Client: The target is a PilZ domain-containing protein from Myxococcia, possibly a single domain of it: MEGKRERRRRVRVPLEVEAREVVPRGQGPVQARDISELGIRYEQSAFAPRIDGDQVLLQFHLPGDPEPIEIEAMIADERCLARTSETRATFLWPRPDDARRIREYVAARVGERKSGRP

The starting nanobody, numbered sequentially along its chain, is: QVQLVETGGGLVQAGGSLRLSCVASGGTFEIVAVGWFRQAPGKERDFVAGIILDNGKLYYQDSVKGRFTISRDNAKNTVYLQMNSLKPEDTAVYYCKANVYDGDNRWWISEVWGRGTLVTVSS

Co-folded model of the target and the binder:
């Protein structure tokens, strides 16, 4: 049971929304690309100034959900490409409601993928 | 593989104090953050306090600010939760959690949980 739940928490699903790095990075919008129960991956222009720090307060909405999610995250990896910068961040201590909403979003998207493919 | 063991729980009178310890072992030093969580009967597990290990930044749930203090001892691979002015509503199983960077998975960060230690605060 614990092993199945742990593996499910690693599963990443697409998330194509605008997000914001609020504190300490505070540089404005970024583009989310995927999300799991444990973290989020996003991109931004390589020309945007990079803010010092290895943690960030992230704000975003799940598609179709008007209530924002706000989560402290740790930068796990950051890669600079020619035109973009890619960031992978791990959620630290999401509020229980935000964690539940992300978990439900991921579970629904995993179910859609299985049902959609012959 | 990182393992966490909590100690220091027990029965204490309201107004009393306890110090919890979370000892990390298992041969990895990729721990980036440690948090304490608690779960009262019939409730979801909820955040209590956390520490970011590389910069020492501390986080507290509002209901415990001023009463609980998280700290660390790097030489002993241990994170502490000092709990003062305990109240009956602090009664719960307390868990420590580590966020661990997996060097073999380029964007994988795992959570590792201890098995918990029971804190009972009597009135």
């Amino acid at each position: 049971m614990e092993g199945k739940r742990e593996r499910r928490r690693r599963v990443r699903v697409p998330l194509e929304v605008e997000a914001r790095e609020v504190v300490p990075r505070g540089q404005g919008p970024v583009q989310a690309r995927d999300i799991s129960e444990l973290g989020i991956r996003y991109e931004q222009s390589a020309f945007a100034p990079r803010i010092d720090g290895d943690q960030v307060l992230l704000q975003f909405h799940l598609p179709g959900d008007p209530e924002p999610i706000e989560i402290e995250a740790m930068i796990a990896d950051e890669r600079c490409l020619a035109r973009t910068s890619e960031t992978r961040a791990t959620f630290l201590w999401p509020r229980p409601d935000d964690a539940r909403r992300i978990r439900e979003y991921v579970a629904a998207r995993v179910g859609e993928r299985k049902s959609g493919r012959p | 593989q990182v393992q966490l063991v909590e100690t220091g729980g027990g029965l204490v009178q309201a107004g009393g104090s306890l110090r919890l310890s979370c000892v990390a072992s298992g041969g990895t030093f990729e721990i980036v953050a440690v948090g304490w969580f608690r779960q009262a009967p019939g409730k979801e597990r909820d955040f209590v306090a956390g520490i970011i290990l590389d910069n020492g930044k501390l986080y507290y749930q509002d209901s415990v600010k001023g009463r609980f203090t998280i700290s660390r001892d790097n030489a002993k691979n241990t994170v502490y939760l000092q709990m003062n002015s305990l109240k009956p509503e602090d009664t719960a199983v307390y868990y420590c959690k580590a966020n661990v960077y997996d060097g073999d998975n380029r964007w994988w960060i795992s959570e590792v949980w201890g098995r918990g230690t029971l804190v009972t605060v009597s009135s």

Consultant: All the structures and binding outcomes here come from computation, and none is a measurement.

Client: Would K57V bind the target less well than the starting design?

Consultant: Yes, far less well, by prediction. Lys57 in the binder's CDR2 only grazes the target's Gln55, yet with valine no reliable binding pose emerges. So faint a contact doesn't explain the loss. The starting design remains the parent.

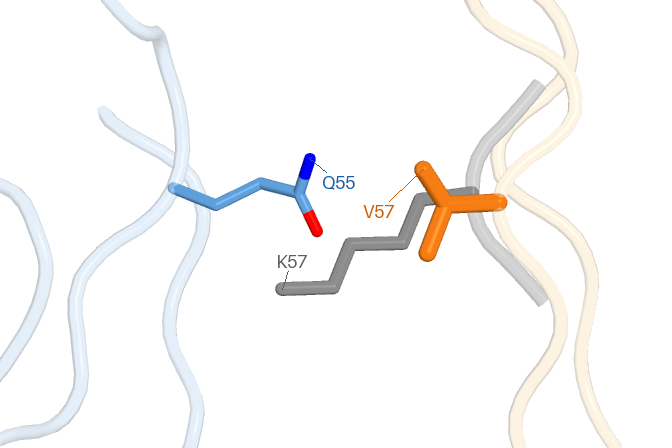
K57V beside the target's Gln55, with the old side chain gray, the new one orange and target residues blue. Here and below, any dashes link polar atoms that lie close in one sampled model; the text goes by what most predictions agree on, which may be fewer bonds.

Client: Does Y59W weaken or strengthen the association?

Consultant: It is predicted to weaken it greatly. The binder's Tyr59, in CDR2, hydrogen-bonds to the target's Gln55 and rests against its Glu72 and Trp93. The variant has no dependable pose. Tryptophan is wider and lacks the hydroxyl, so it may not reproduce that mix of packing and polar contact.

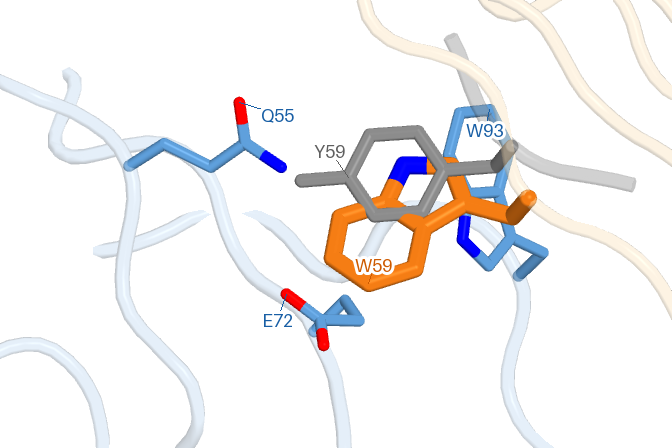
Y59W with the target's Gln55, Glu72 and Trp93.

Client: Rank G35T/I51T against the parent. Which binds more strongly?

Consultant: The parent, by a wide predicted margin. The binder's Gly35 in CDR1 and Ile51 in CDR2 both lie at the edge of the target's Trp93, and the variant finds no convincing pose. Threonine adds bulk at one site and polarity at the other, and either could be responsible.

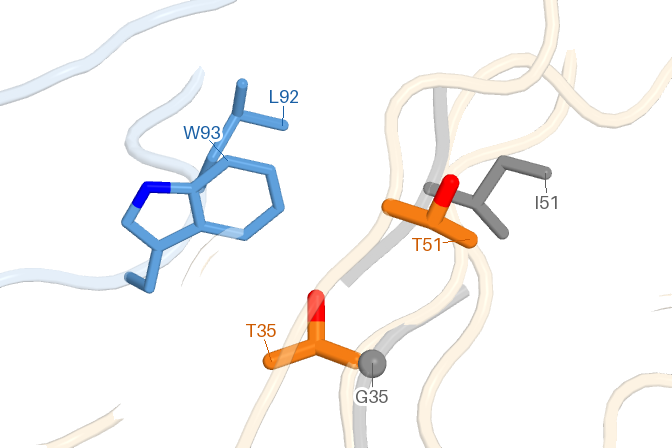
G35T/I51T with the target's Leu92 and Trp93.

Client: Would I109F/E111W bind less well?

Consultant: Yes, the prediction is much worse, with no settled pose. In the parent's CDR3, Ile109 packs against the target's Ala76 and Thr90, while Glu111 forms a salt bridge with its Arg9 and touches its Leu38. Two aromatic rings remove that charge pair and may crowd the surface.

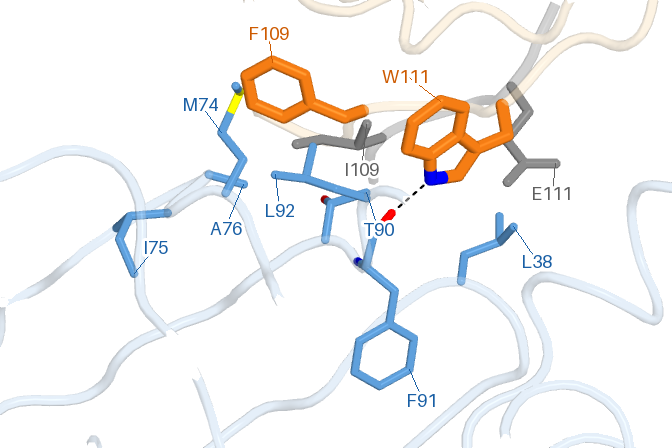
I109F/E111W with target residues including Leu38, Ala76 and Thr90.

Client: Does D54K weaken or strengthen binding?

Consultant: It strengthens it in the model. The binder's Asp54, in CDR2, sits near the target's own Asp54, so two negative charges face each other. Lysine packs against that aspartate and forms a salt bridge, plausibly turning repulsion into attraction. This variant becomes the parent.

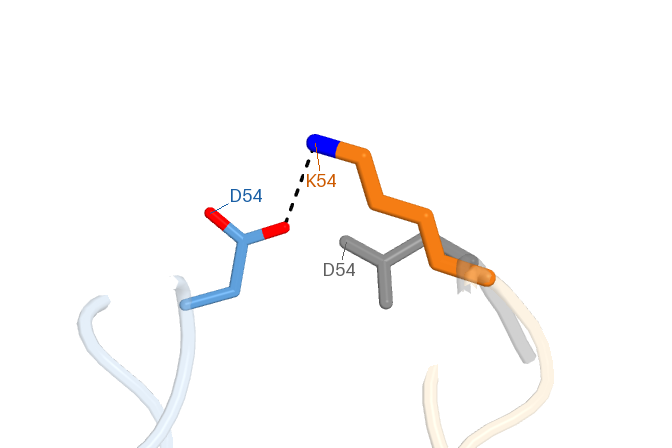
D54K with the target's Asp54.

Client: Which binds more strongly, G35V/I52L or the new parent?

Consultant: The parent is predicted to be far stronger, and the variant has no reliable pose. The binder's Ile52, in CDR2, lies against the target's Met74 and Trp93. Leucine is similarly hydrophobic but branches differently, while valine adds bulk where Gly35 borders that tryptophan. Either change might spoil the fit.

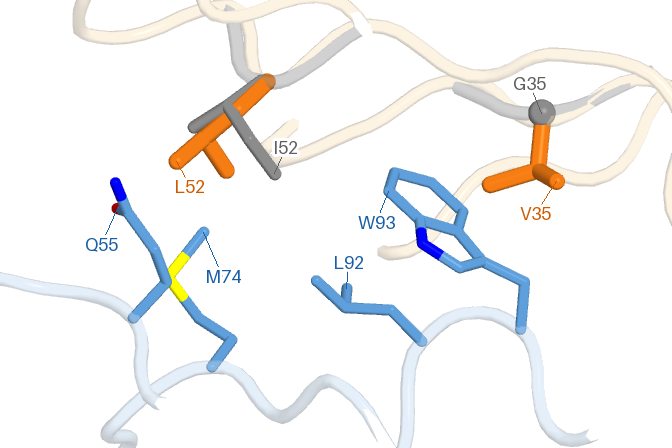
G35V/I52L overlaid on the parent's pose, with the target's Gln55, Met74, Leu92 and Trp93.

Client: Would Y59L bind less well than the parent?

Consultant: Yes, it is expected to be much weaker. In this parent, Tyr59 hydrogen-bonds to the target's Glu72 and packs against both it and Trp93. Leucine yields no trustworthy pose. It is shorter and has no polar tip, which suggests that hydrophobicity alone is not enough here.

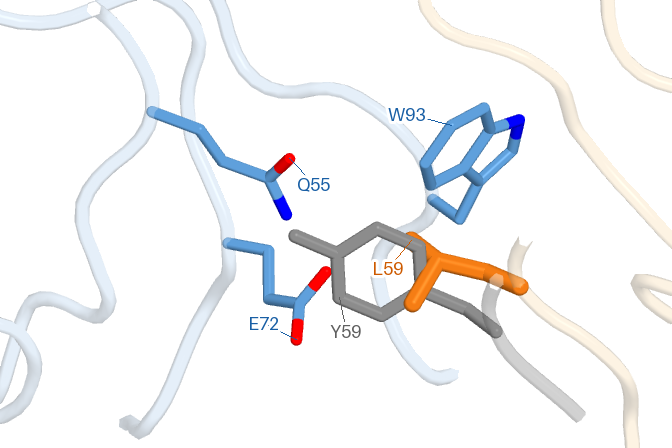
Y59L with the target's Gln55, Glu72 and Trp93.

Client: Does N55L weaken or strengthen the association?

Consultant: It weakens the predicted association. At this CDR2 position, asparagine and leucine alike only brush the target's Gln55. Elsewhere, the binder's Ala33 and Ile52 gain contacts with the target's Trp93 and Leu92, while its Trp107 and Glu111 lose the target's Arg79 and Leu38. That trade offers no clear explanation, and the parent stays.

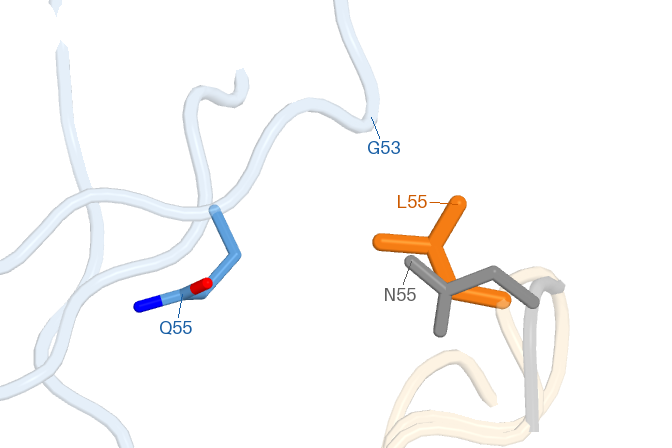
N55L with the target's Gly53 and Gln55.

Client: How does Y101V/R106P rank against the parent?

Consultant: The variant appears stronger in the prediction and becomes the parent. Both CDR3 residues start out barely reaching the target's Ala76. Val101 is no different, but Pro106 packs against the target's Asp77. The binder's Asn99 gains hydrogen bonds to the target's Thr90 and Phe91 backbone, and its Ile52 reaches Leu92. The binder's Asp46 loses the target's Pro96, and its Ser110 loses a hydrogen bond to Arg10. Proline may steady the loop, but neither mutation can be credited separately.

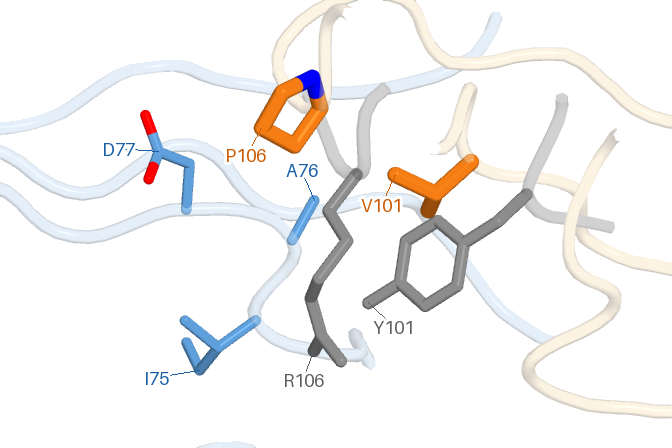
Y101V/R106P with the target's Ile75, Ala76 and Asp77.

Client: Would F29Y/E111V bind less well?

Consultant: Yes, less well in the model. Position 29 in CDR1 makes no lasting target contact with either ring. Val111 keeps Glu111's contact with the target's Leu38 but gives up the salt bridge to its Arg9. The binder's Asn99 and Trp108 also lose packing, though its Asp46 and Trp113 gain some. The missing charge pair is the likeliest cause, but it isn't isolated.

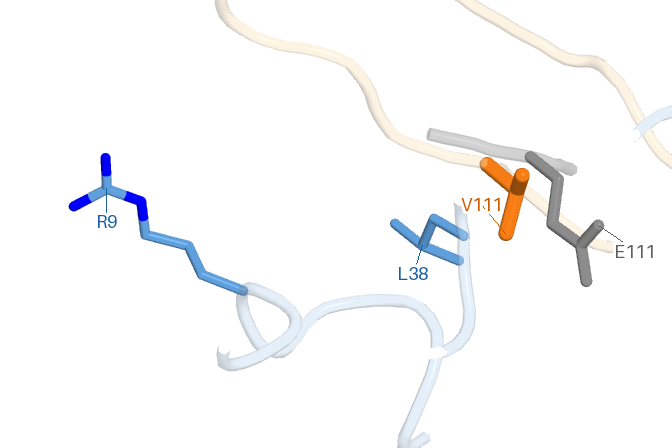
E111V with the target's Arg9 and Leu38.

Client: Does A33V/I51W weaken or strengthen binding?

Consultant: It sharply weakens predicted binding. In CDR1, Ala33 hardly touches the target's Leu92, whereas valine packs against both Leu92 and Met74. Trp51, like the isoleucine, only skims the target's Trp93. Meanwhile the binder's Ile52 loses Trp93, and its Asn99 loses both recently gained hydrogen bonds. The added bulk seems to disturb the neighbors more than it helps.

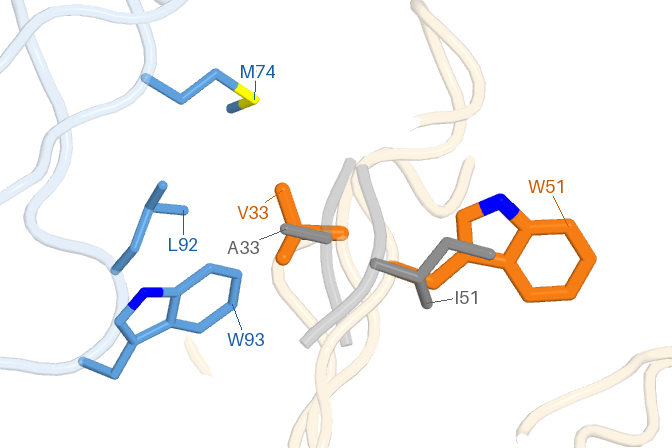
A33V/I51W with the target's Met74, Leu92 and Trp93.

Client: Rank G50L/S110K against the parent.

Consultant: The parent is far ahead in the prediction, and the variant has no credible pose. The binder's Gly50, in CDR2, borders the target's Trp93, where leucine may not fit. Its Ser110, in CDR3, rests against the target's Arg10, which could repel a lysine. The pair doesn't reveal which matters more.

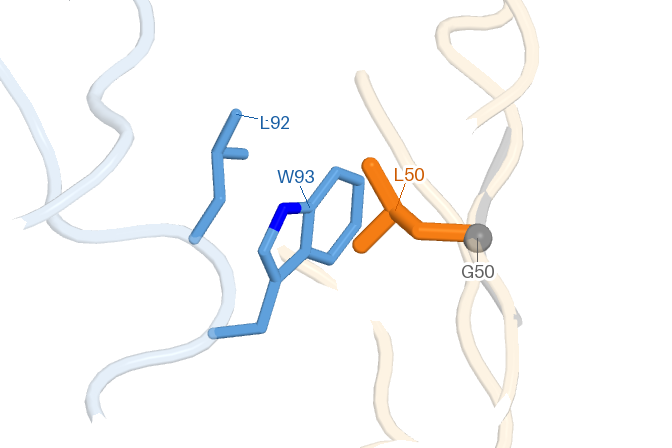
G50L overlaid on the parent's pose, with the target's Leu92 and Trp93.

Client: Would I52Y/Y59N bind less well?

Consultant: Yes, far less well, as modelled. Ile52 covers the target's Met74, Leu92 and Trp93. Tyrosine keeps only Met74 of these, adding contact with the target's Gln55 and a hydrogen bond to its Asp54. Asn59 still touches Trp93 but hydrogen-bonds to Glu72 instead of Gln55. The pose shifts, and the binder's Trp108 and Glu111 lose packing on the target's Arg10 and Arg9. New salt bridges from the binder's Glu44 and Lys57 apparently don't compensate.

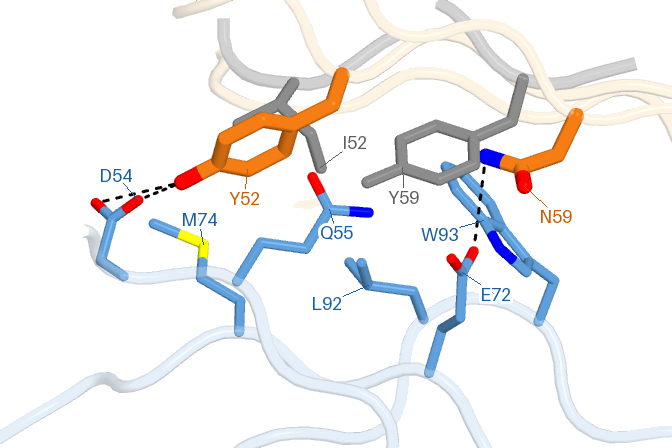
I52Y/Y59N with the target's Asp54, Gln55, Glu72, Met74, Leu92 and Trp93.

Client: Does E30R/W107A weaken or strengthen the association?

Consultant: The prediction is that it strengthens it, so this is the new parent. Position 30 in CDR1 has no steady target contact before or after. In CDR3, Trp107 leans on the target's Arg88, whereas alanine settles against its Ala76 and Asp77. The backbones of the binder's Ala107 and Asn105 now hydrogen-bond to Asp77, and its Ala33 and Tyr59 gain packing on the target's Trp93 and Glu72. The smaller side chain may let the loop lie closer, although the charge reversal at 30 could contribute.

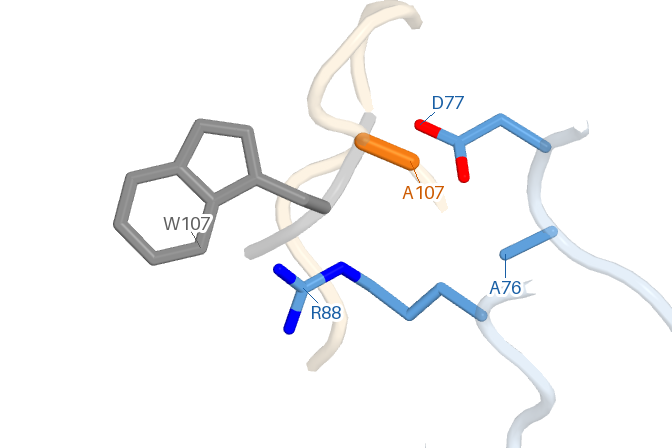
W107A with the target's Ala76, Asp77 and Arg88.

Client: Which is stronger, Y59E/K97I or the parent?

Consultant: The parent, by a large computed margin, with no stable pose for the variant. Glutamate replaces the binder's Tyr59 ring with a negative charge near the target's Glu72. Isoleucine cannot make the hydrogen bond that Lys97, in CDR3, donates to the target's Leu92 backbone. Both changes could hurt.

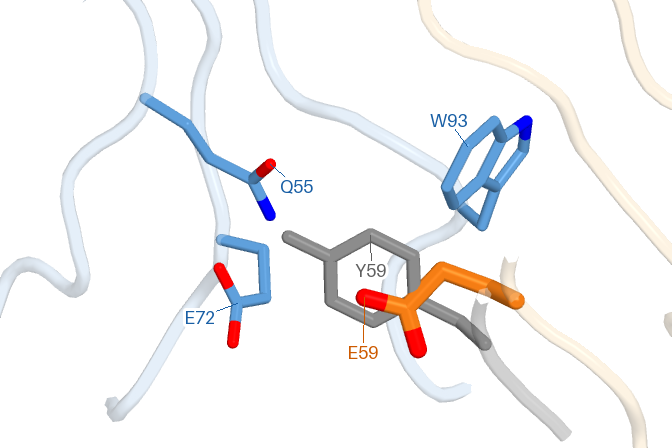
Y59E with the target's Gln55, Glu72 and Trp93.

Client: Would G35T on its own bind less well?

Consultant: Yes, it is predicted to be much weaker. Threonine packs against the target's Trp93, which glycine barely reaches, but the binder's Ala33 and Ile52 both lose that ring. Its Tyr59 trades packing on the target's Glu72 for Gln55, and its Asp102 gains a salt bridge to the target's Arg10. I infer that glycine leaves room the tryptophan needs, which also fits both earlier variants at 35.

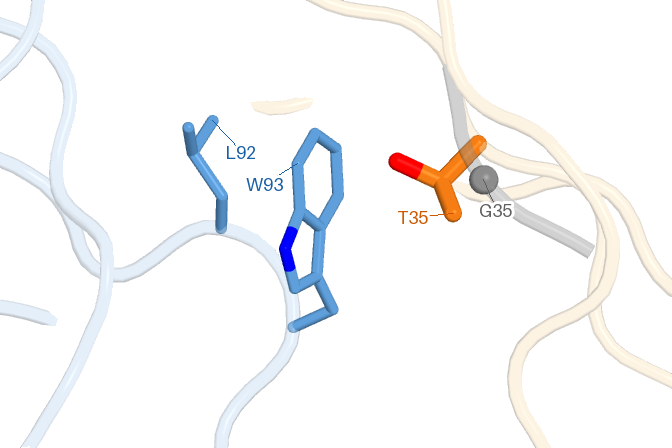
G35T with the target's Leu92 and Trp93.

Client: Does I52Q/Y59R weaken or strengthen binding?

Consultant: Neither. The two look about equal in the model, and the parent stays. Gln52 keeps isoleucine's contacts with the target's Met74 and Leu92, loses Trp93 and hydrogen-bonds to Gln55. Arg59 gives up tyrosine's bond to Gln55 but still packs on Trp93, adding a salt bridge to Glu72 and hydrogen bonds to the Leu92 and Trp93 backbone.

The pose shifts, costing the binder its Lys54 salt bridge and Lys97 hydrogen bond, while its Asp102 pairs with the target's Arg7. Arginine, like tyrosine, offers reach, a flat face and a hydrogen-bonding tip, which may be why this pair is tolerated.

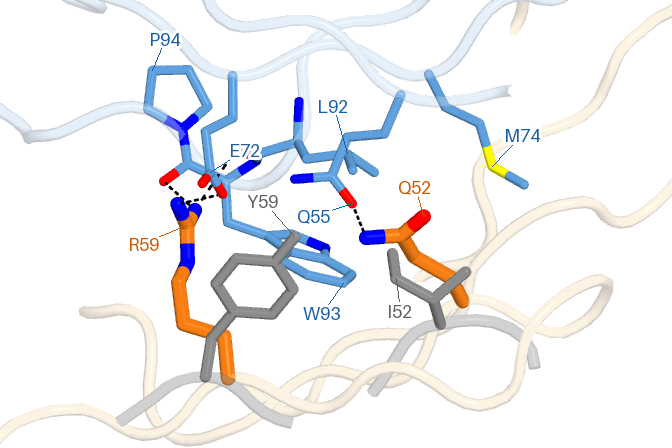
I52Q/Y59R with target residues including Gln55, Glu72, Met74, Leu92 and Trp93.

Client: Rank V32T/I109W against the parent.

Consultant: The parent is predicted to bind far more strongly. In CDR1, Thr32 touches the target's Met74 just as valine does. Ile109 fits against the target's Leu38 and Thr90, while tryptophan keeps Thr90 and swaps Leu38 for Arg12 and Ala76. The binder's Val101 and Ala107 lose Ala76, and its Asn105 loses the bond to the target's Asp77. The large ring may displace the loop, though V32T could share the blame.

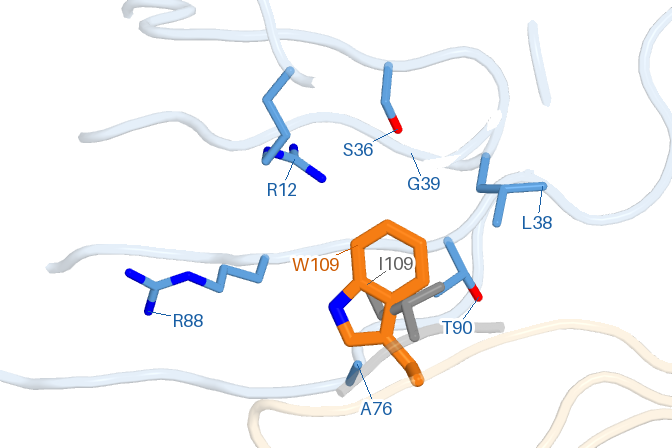
I109W with target residues including Arg12, Leu38, Ala76 and Thr90.

Client: Which design is best overall?

Consultant: The one carrying E30R/D54K/Y101V/R106P/W107A. It is predicted to bind far better than the start, with moderate confidence in the modelled interface. Its sequence is: QVQLVETGGGLVQAGGSLRLSCVASGGTFRIVAVGWFRQAPGKERDFVAGIILKNGKLYYQDSVKGRFTISRDNAKNTVYLQMNSLKPEDTAVYYCKANVVDGDNPAWISEVWGRGTLVTVSS

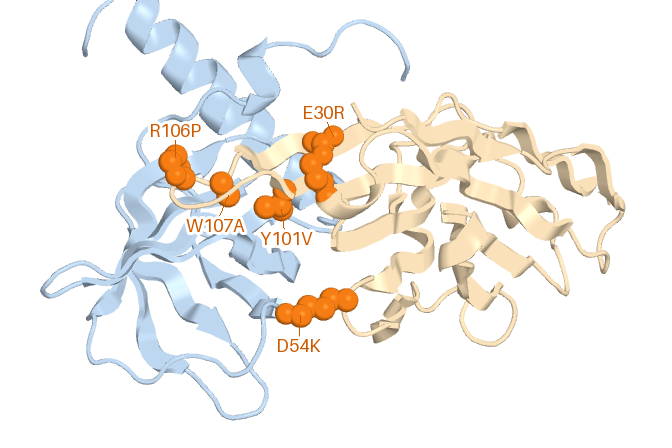
The final complex, with the target pale blue, the binder pale orange and the side chains that differ from the start as orange spheres.

Client: What does this target want from a binder?

Consultant: The predictions favor a close fit around the target's Trp93 and nearby Leu92 and Met74. The binder supplies it with Val32, Ala33, Ile52 and the framework's Phe37 and Phe47, while Gly35, and perhaps Gly50, leave room. Position 59 seems to need a long side chain that both packs and hydrogen-bonds: tyrosine, or possibly arginine alongside Gln52.

They also favor complementary charges, with the binder's Lys54 facing the target's Asp54 and its Glu111 facing Arg9. In CDR3, the preferred design has Lys97 and Asn99 hydrogen-bonding along the target's Thr90 to Leu92, a compact Val101, Pro106 and Ala107 near its Ala76 and Asp77, and Ile109 against its Leu38 and Thr90.

They argue against added bulk beside the target's Trp93, aromatic rings at binder position 109, like charges facing each other, and hydrophobic replacements for the binder's Asn55 and Lys57, even though those two barely contact the target.